The target is PTS sugar transporter subunit IIA from Breznakia pachnodae.

Target sequence: MALIEKELICLNKEYKDKYQVIKELSLLAKDCDKVSDVEDYENTVLQREEEFSTAIGCLSAVPHGECDSVKEPFIIFSRATQSFKWDEIDVQMIFMIGLPLKNSAEIHMRILNNIAVNLTDEDFRNALLTSTNEKEIFDILQMIDK

Starting minibinder: NEELEELKEELEEALEASEEYVADPEFAELWKELKKLVKETVVYRIVLQFFRSPPPENPEDFKEFLEDLLEQLKEKKKKKQ

Structure prediction before any mutation:
């Protein structure tokens, strides 16, 4: 099942902070019919973020939440035109994860594992940070969907 | 790297607070292997993401996560030449 679809890729964004990211990407998830209640999903991700920052280094953050408003797992990829502070860490790439409330442990582990492994690859990071070709970015992101 | 050592200590403290993981020799071996193999802070930050919020309901799921992570990292390092 595809976690990342072309409509869930959002490039050339100007973000000032994580709250703007989470709000805008929650709206994208709603617009793409990935969440049934955008406020419920946004609030769930914010509550998770307040427990422990989801900035993970390598210019990346993984905001996420388990929510009844999410029927199927999904990942939104977004890239800012320049890095911004996410708490104390510079972030430019966002992998925002939506998970159903029940039975999501295995898929959650798989998504985070795949993100971690690929972020250790400098070629993967550089391609996602610099490519202007949405098809190329989509193809690269399929490495996370495994 | 000072940041890397701080992340390792933070994760070790969290694991020591969990009796389920402290007493498991299989888990201890996976953790030892992770520390030996992994120098990248992003990997430790991802492990912390999974472990601290929310902790896995089933300890076997976290062991499976670590096993798969280590296997993929070994495979990735061999391919990078």
């Amino acid at each position: 099942m595809a976690l990342i679809e072309k409509e869930l890729i959002c490039l050339n964004k100007e973000y000032k902070d994580k709250y703007q990211v989470i709000k805008e990407l929650s709206l994208l998830a709603k617009d793409c019919d990935k969440v049934s209640d955008v406020e419920d999903y946004e609030n769930t991700v914010l509550q998770r973020e307040e427990e422990f920052s989801t900035a993970i280094g390598c210019l990346s953050a993984v905001p996420h939440g388990e929510c009844d408003s999410v029927k199927e797992p999904f990942i939104i990829f977004s890239r800012a035109t320049q890095s911004f502070k996410w708490d104390e860490i510079d972030v430019q790439m966002i992998f925002m994860i939506g998970l159903p409330l029940k039975n999501s442990a295995e898929i959650h582990m798989r998504i985070l594992n795949n993100i971690a492994v690929n972020l250790t690859d400098e070629d993967f990071r550089n391609a996602l940070l610099t490519s202007t070709n949405e098809k190329e970015i989509f193809d690269i992101l399929q490495m996370i969907d495994k | 790297n000072e940041e890397l050592e701080e992340l390792k200590e933070e994760l070790e403290e969290a694991l020591e607070a969990s009796e389920e993981y402290v007493a498991d020799p299989e888990f201890a071996e996976l953790w030892k292997e992770l520390k030996k193999l992994v120098k990248e802070t992003v990997v430790y930050r991802i492990v912390l993401q999974f472990f601290r919020s929310p902790p896995p309901e089933n300890p076997e799921d976290f062991k499976e996560f670590l096993e798969d992570l280590l296997e993929q990292l070994k495979e990735k390092k061999k391919k990078k030449q």

All structures and outcomes here come from a structural model, so they are plausible predictions that no experiment has checked.

The first design was E10W/Q49H/L73M. In the starting binder, Glu10 grazed the target's Phe52 and Leu73 rested on its Val117. The binder's Gln49 hydrogen-bonded to the target's Arg48 and Ser53 backbone while lying against Phe52, Thr54, Ile56 and Val62. The design ranked far worse than the start, with no reliable placement on the target. A rigid histidine ring may have suited glutamine's crowded site poorly, though any of the swaps could have been responsible.

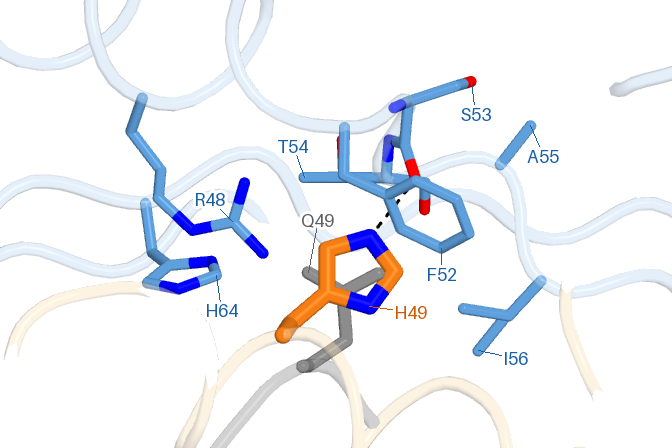
Q49H near the target's Arg48, Phe52 and Ser53, with the old side chain in gray, the new one in orange and target residues in blue. Dashes in these pictures mark polar contacts in a single prediction; the text follows the consensus of the predictions, so the two can differ.

V43A/F65L/Q72W also built on the start. Val43 skimmed the target's Ala116 and Thr120, Phe65 covered its Met109 and Asn113, and Gln72 hydrogen-bonded to its Asn114 beside Val117. This design was predicted to bind far worse, and the model could not settle on a complex. Shrinking two nonpolar side chains while replacing a polar one with a bulky ring may have spoiled the fit.

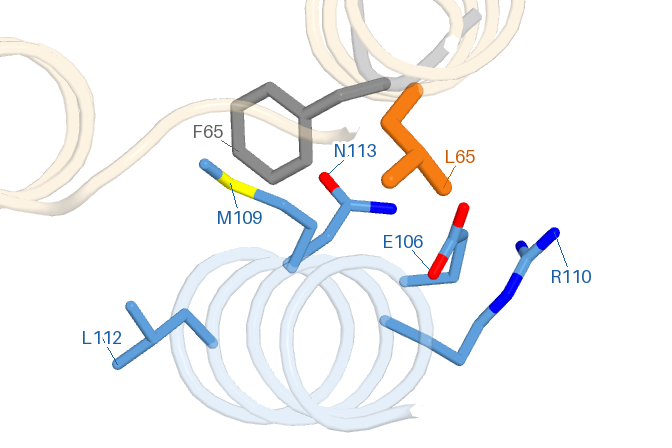
F65L beside the target's Met109, Leu112 and Asn113.

V42K/V43I/I46E changed Val43 again, along with two neighbors on the binder's fourth helix. Val42 nestled against the target's Ile56, Cys58 and Leu119, and Ile46 against its Ile56, Leu112, Ile115 and Ala116. The combination heavily underperformed the start in silico and gave no trustworthy pose. A likely reason is that charged groups are costly to strip of water and bury in such a greasy patch.

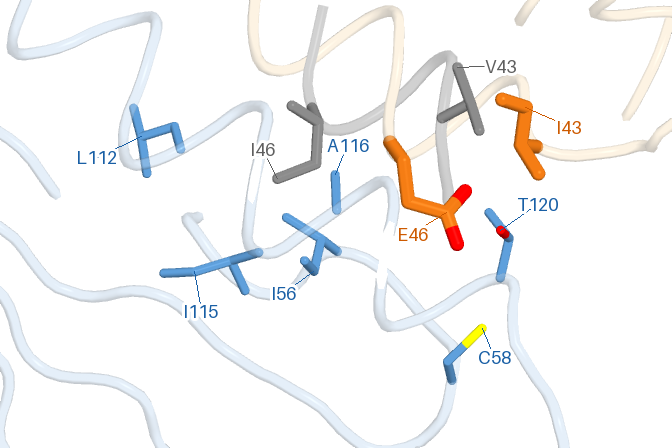
I46E and V43I near the target's Ile56, Leu112, Ala116 and Thr120.

Q49N shortened the binder's Gln49, which bonded to the target's Arg48 and Ser53, by one carbon. It ranked better and became the running best. Asn49 gave up the target's Ile56 and Val62 but kept both polar partners and added a hydrogen bond from its own backbone to Arg48. The shorter amide probably let the helix seat more snugly against this part of the target.

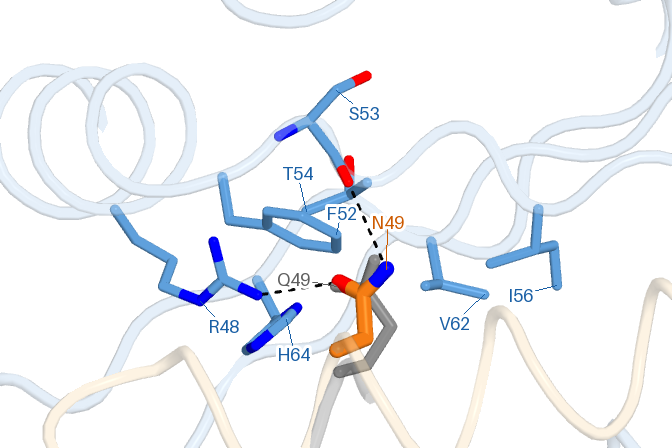
Q49N among the target's Arg48, Phe52, Ser53 and Thr54.

In L48H/Q72Y, the outgoing Leu48 lay on the target's Phe52, while Gln72 by now touched only its Val117. The pair was predicted to bind worse than the running best. Both contacts survived, and Tyr72 added a hydrogen bond to the target's Asp121. However, the binder's Val42 and Ile46 lost the target's Leu119 and Leu112, respectively, while other contacts formed, suggesting a less favorable rearrangement of the core.

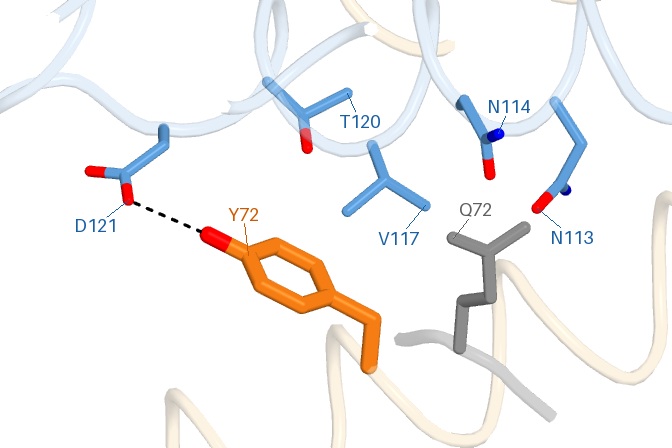
Q72Y near the target's Val117 and Asp121.

R52I/Q72K replaced Arg52, which leaned on the target's Phe52, and the same Gln72 over its Val117. The design outperformed the running best in silico and took its place. Ile52 found no lasting partner, but Lys72 stayed on the target's Val117 and hydrogen-bonded to its Asn114, and the binder's Lys76 bonded to Asn118. Lysine's greasy stem and polar tip plausibly suited this mixed surface, although the two swaps shared the credit.

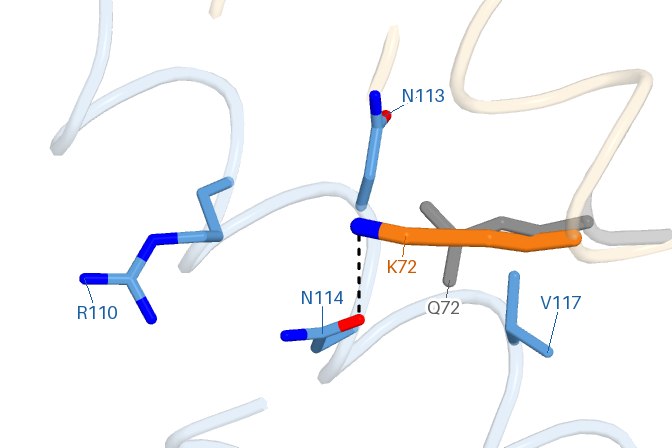
Q72K beside the target's Asn114 and Val117.

K72V then changed only that lysine, which spanned the target's Val117 and Asn114. Predicted binding was far worse. Val72 still touched the target's Val117 but could not bond to Asn114. Along the same fifth helix, the binder's Asp68 lost its hydrogen bond to the target's Asn113, and Leu73 and Lys76 slid off Val117. The lysine seems to have helped hold this helix in position.

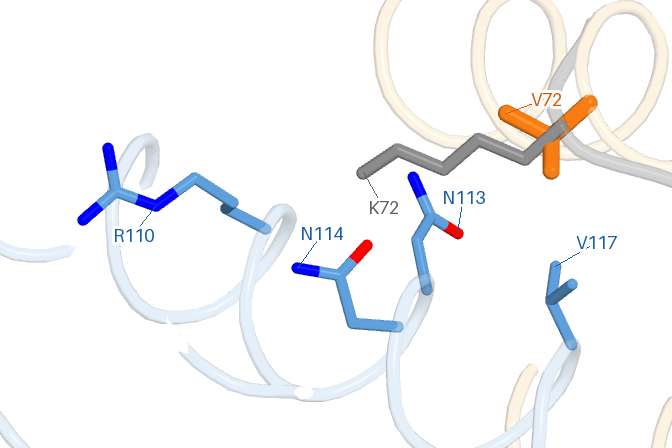
K72V near the target's Asn113, Asn114 and Val117.

E40I/I46L/L73Y altered Glu40, a loop residue on the target's Thr120; Ile46, against its Ile56, Leu112 and Ala116; and Leu73, on its Val117. It ranked worse than the running best. Ile40 kept the same partner, Leu46 added the target's Ile115, and Tyr73 moved from Val117 to Thr120. The tyrosine may have been too large for leucine's spot, but the contacts offered no clear explanation.

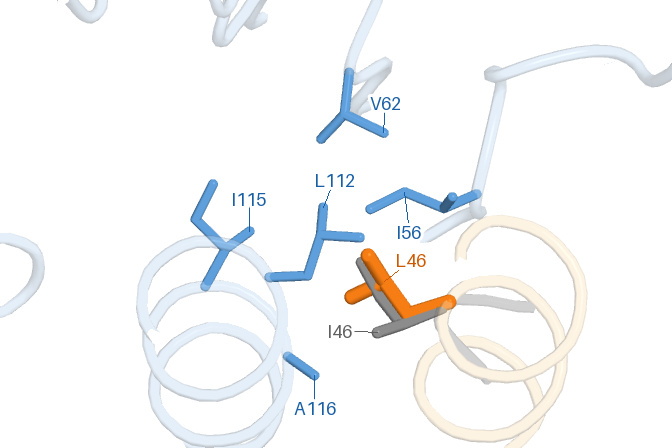
I46L among the target's Ile56, Leu112, Ile115 and Ala116.

P54R swapped a loop proline that had no regular contact with the target. The design ranked about level with the running best and was not kept. Yet Arg54 formed a salt bridge with the target's Glu66, hydrogen-bonded to its His108 and Ser104 backbone, and touched Ala105. The cost of pinning down a flexible, well-hydrated side chain may have canceled those gains.

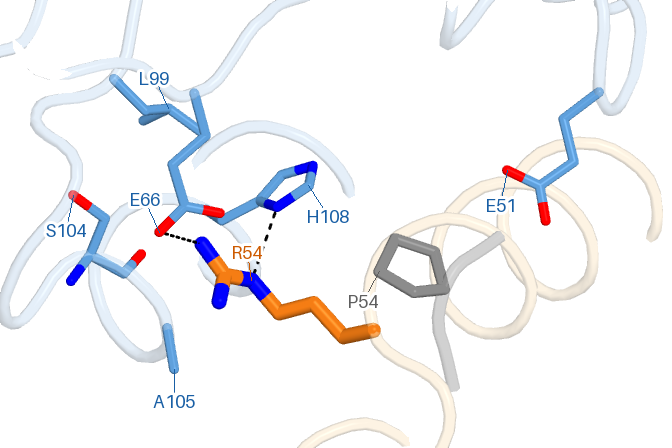
P54R near the target's Glu66, Ser104, Ala105 and His108.

N49Q/D68E lengthened two binder side chains: Asn49, bonded to the target's Arg48 and Ser53, and Asp68, bonded to its Asn113. It underperformed the running best in silico. Gln49 touched more of the target but lost the backbone hydrogen bond to Arg48, while Glu68 merely brushed Asn113. Both sites appeared to prefer the shorter reach, in line with the earlier Q49N result.

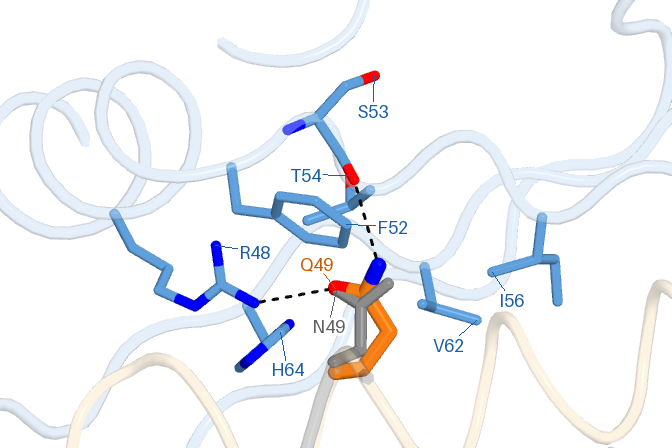
N49Q among the target's Arg48, Ser53, Ile56 and Val62.

V42M/P54R/D61I changed Val42, on the target's Ile56, Cys58 and Leu119; the unengaged Pro54; and Asp61, just within reach of the target's Ala105 and Met109. It was predicted to bind better and became the running best. Met42 extended to the target's Ala116 and Thr120, Arg54 again reached its Glu66 and His108, and Ile61 settled on its Ala105. Since P54R alone had been neutral, the extra nonpolar packing probably helped, perhaps together with the arginine.

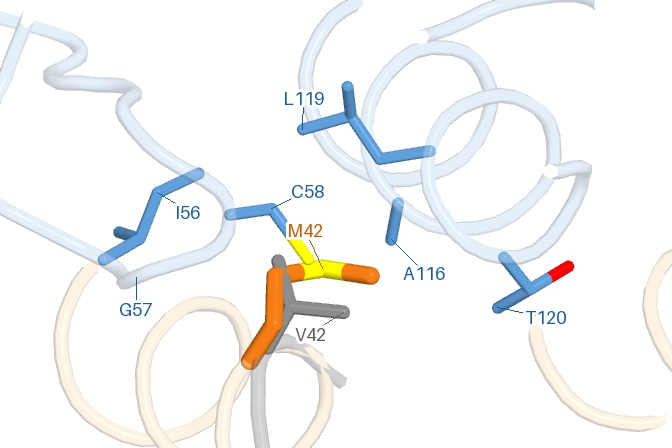
V42M beside the target's Ile56, Cys58, Ala116, Leu119 and Thr120.

S18E/M42V/L48M replaced Ser18, a loop residue off the interface, along with that newly added Met42 and the Leu48 lying on the target's Phe52. The design ranked better and was carried forward. Glu18 stayed unengaged, Val42 returned to its original partners, and Met48 remained on the target's Phe52. The binder's Arg54 even lost its salt bridge. These contacts did not explain the gain, but methionine at 42 was evidently dispensable.

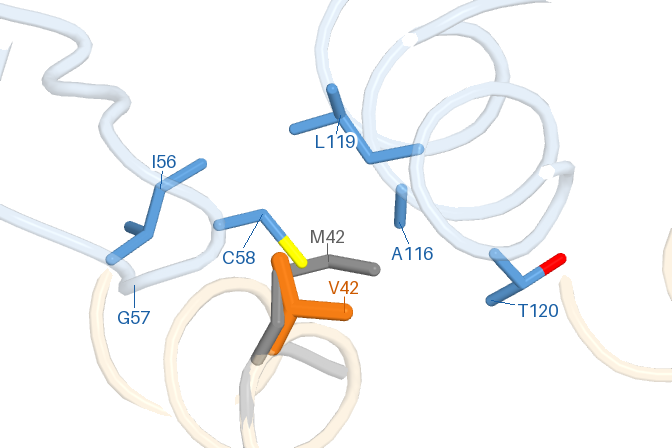
M42V beside the target's Ile56, Cys58 and Leu119.

L7A/P55G trimmed Leu7, in the binder's first helix and clear of the target, and Pro55, a loop residue touching the target's Ala105. Predicted binding was essentially unchanged, so the running best stood. Neither new residue made a lasting contact, but the binder's Arg54 took over Ala105 and regained Glu66, possibly making up for the proline.

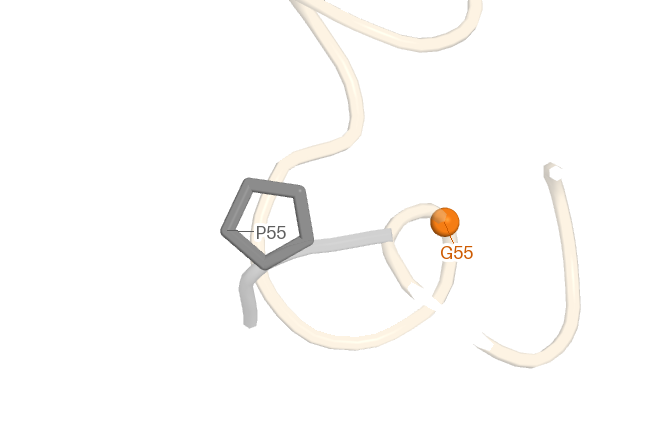
P55G, with the old binder laid onto the new pose and no target residue near enough to draw.

N49M exchanged the binder's Asn49, hydrogen-bonded to the target's Arg48 and Ser53 and resting on its Thr54, for a nonpolar side chain. It ranked worse than the running best. Met49 spread across the target's Phe52, Thr54, Val62, His64 and Leu112 but made no hydrogen bonds, and the binder's Ser53 lost its bond to His64. Broader packing apparently could not replace the polar network.

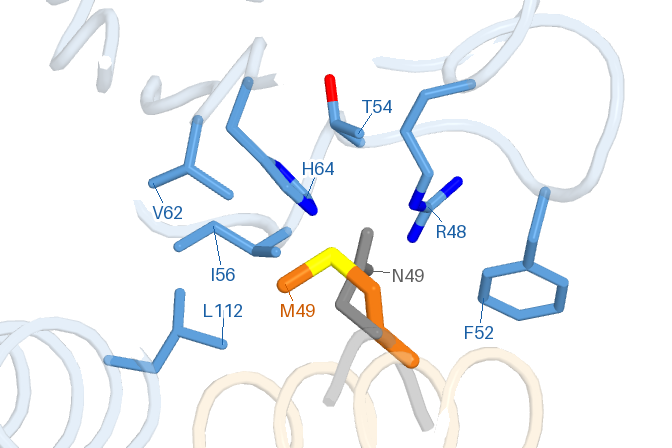
N49M among the target's Phe52, Val62, His64 and Leu112.

E2K/I46V changed Glu2, which had no partner on the target, and Ile46, set against the target's Ile56, Leu112 and Ala116. It roughly matched the running best in silico and was not adopted. Lys2 stayed off the interface, and Val46 kept all of isoleucine's partners, probably because it has the same branched, nonpolar character.

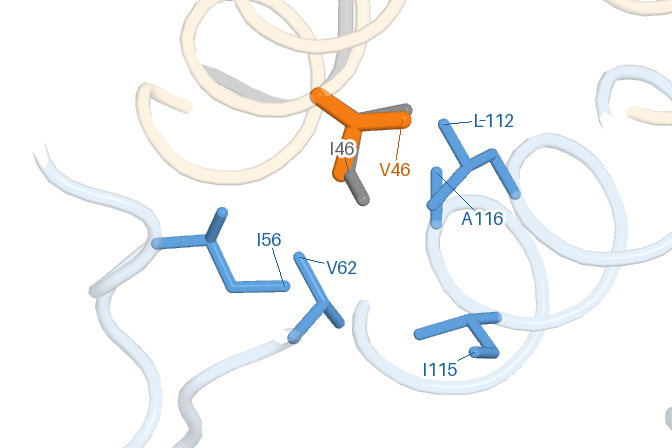
I46V among the target's Ile56, Leu112 and Ala116.

E40F/R45M/F50Y replaced Glu40 on the target's Thr120, Arg45 on its Ile56, and Phe50 against its His108, Met109 and Leu112. The design was predicted to bind far worse than the running best. All those contacts persisted, while Met45 added the target's Phe52 and Tyr50 hydrogen-bonded to its Ala105 backbone. The binder's Pro55 and Ile61 both lost Ala105, so the new hydroxyl may have displaced them, though no swap was tested separately.

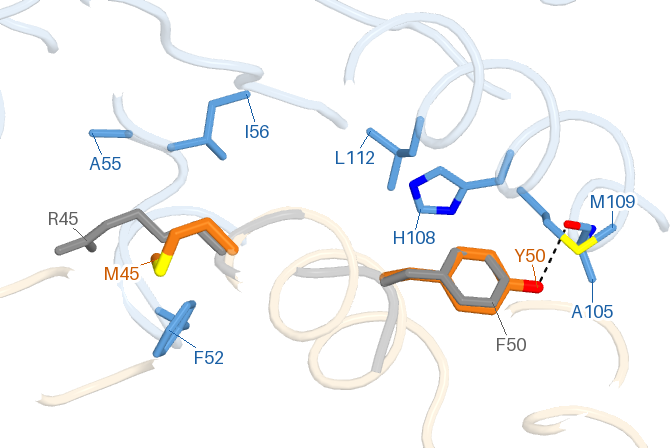
F50Y and R45M near the target's Phe52, Ile56, Ala105 and Met109.

V42E/L69K/K72H changed Val42 on the target's Ile56, Cys58 and Leu119, Leu69 on its Asn113, and Lys72, bonded to its Asn114. It ranked far worse than the running best, leaving no dependable complex to inspect. As with V42K, a charge in the nonpolar patch was a likely culprit, here alongside another new charge and the loss of Lys72.

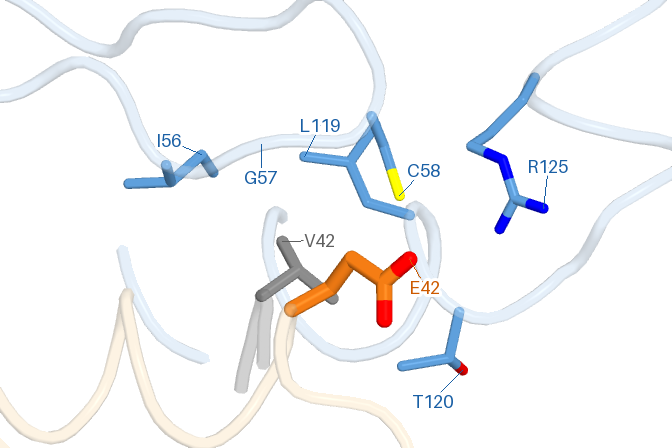
V42E near the target's Ile56, Cys58 and Leu119.

The best design overall came from the S18E/M42V/L48M step and carried S18E/L48M/Q49N/R52I/P54R/D61I/Q72K relative to the start. It ranked far better than the starting binder, with a confidently modelled interface.

Final sequence: NEELEELKEELEEALEAEEEYVADPEFAELWKELKKLVKETVVYRIVMNFFISRPPENPEIFKEFLEDLLEKLKEKKKKKQ

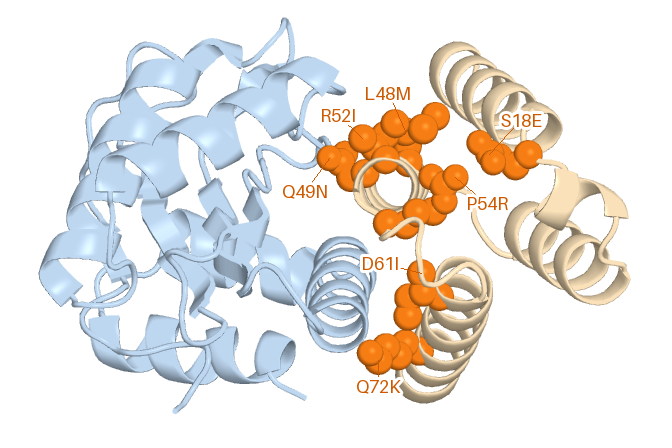
The whole final complex, with the target in pale blue, the binder in pale orange and side chains that differ from the start as orange spheres.

The predictions favored a nonpolar core on the binder's fourth helix: valine or methionine at 42 against the target's Ile56, Cys58 and Leu119, and isoleucine or valine at 46 against its Ile56, Leu112 and Ala116. Every design that put a charge at either position lost its pose. The best design also kept the binder's Phe50 and Phe65 on the target's Met109, with Ile61 on its Ala105, though these were never changed in isolation.

Around that core, the model preferred polar side chains of the right length. Asparagine at binder position 49, bonded to the target's Arg48 and Ser53, beat both glutamine and methionine. On the fifth helix, lysine at 72 reached the target's Asn114 and far outperformed valine, Asp68 bonded to its Asn113, and Lys76 and Lys80 paired with its Asp121. Designs with rings at binder positions 49, 72 or 73 all ranked lower, although each carried other swaps too. Added contacts alone, such as those of the binder's Arg54, were no guarantee of better predicted binding.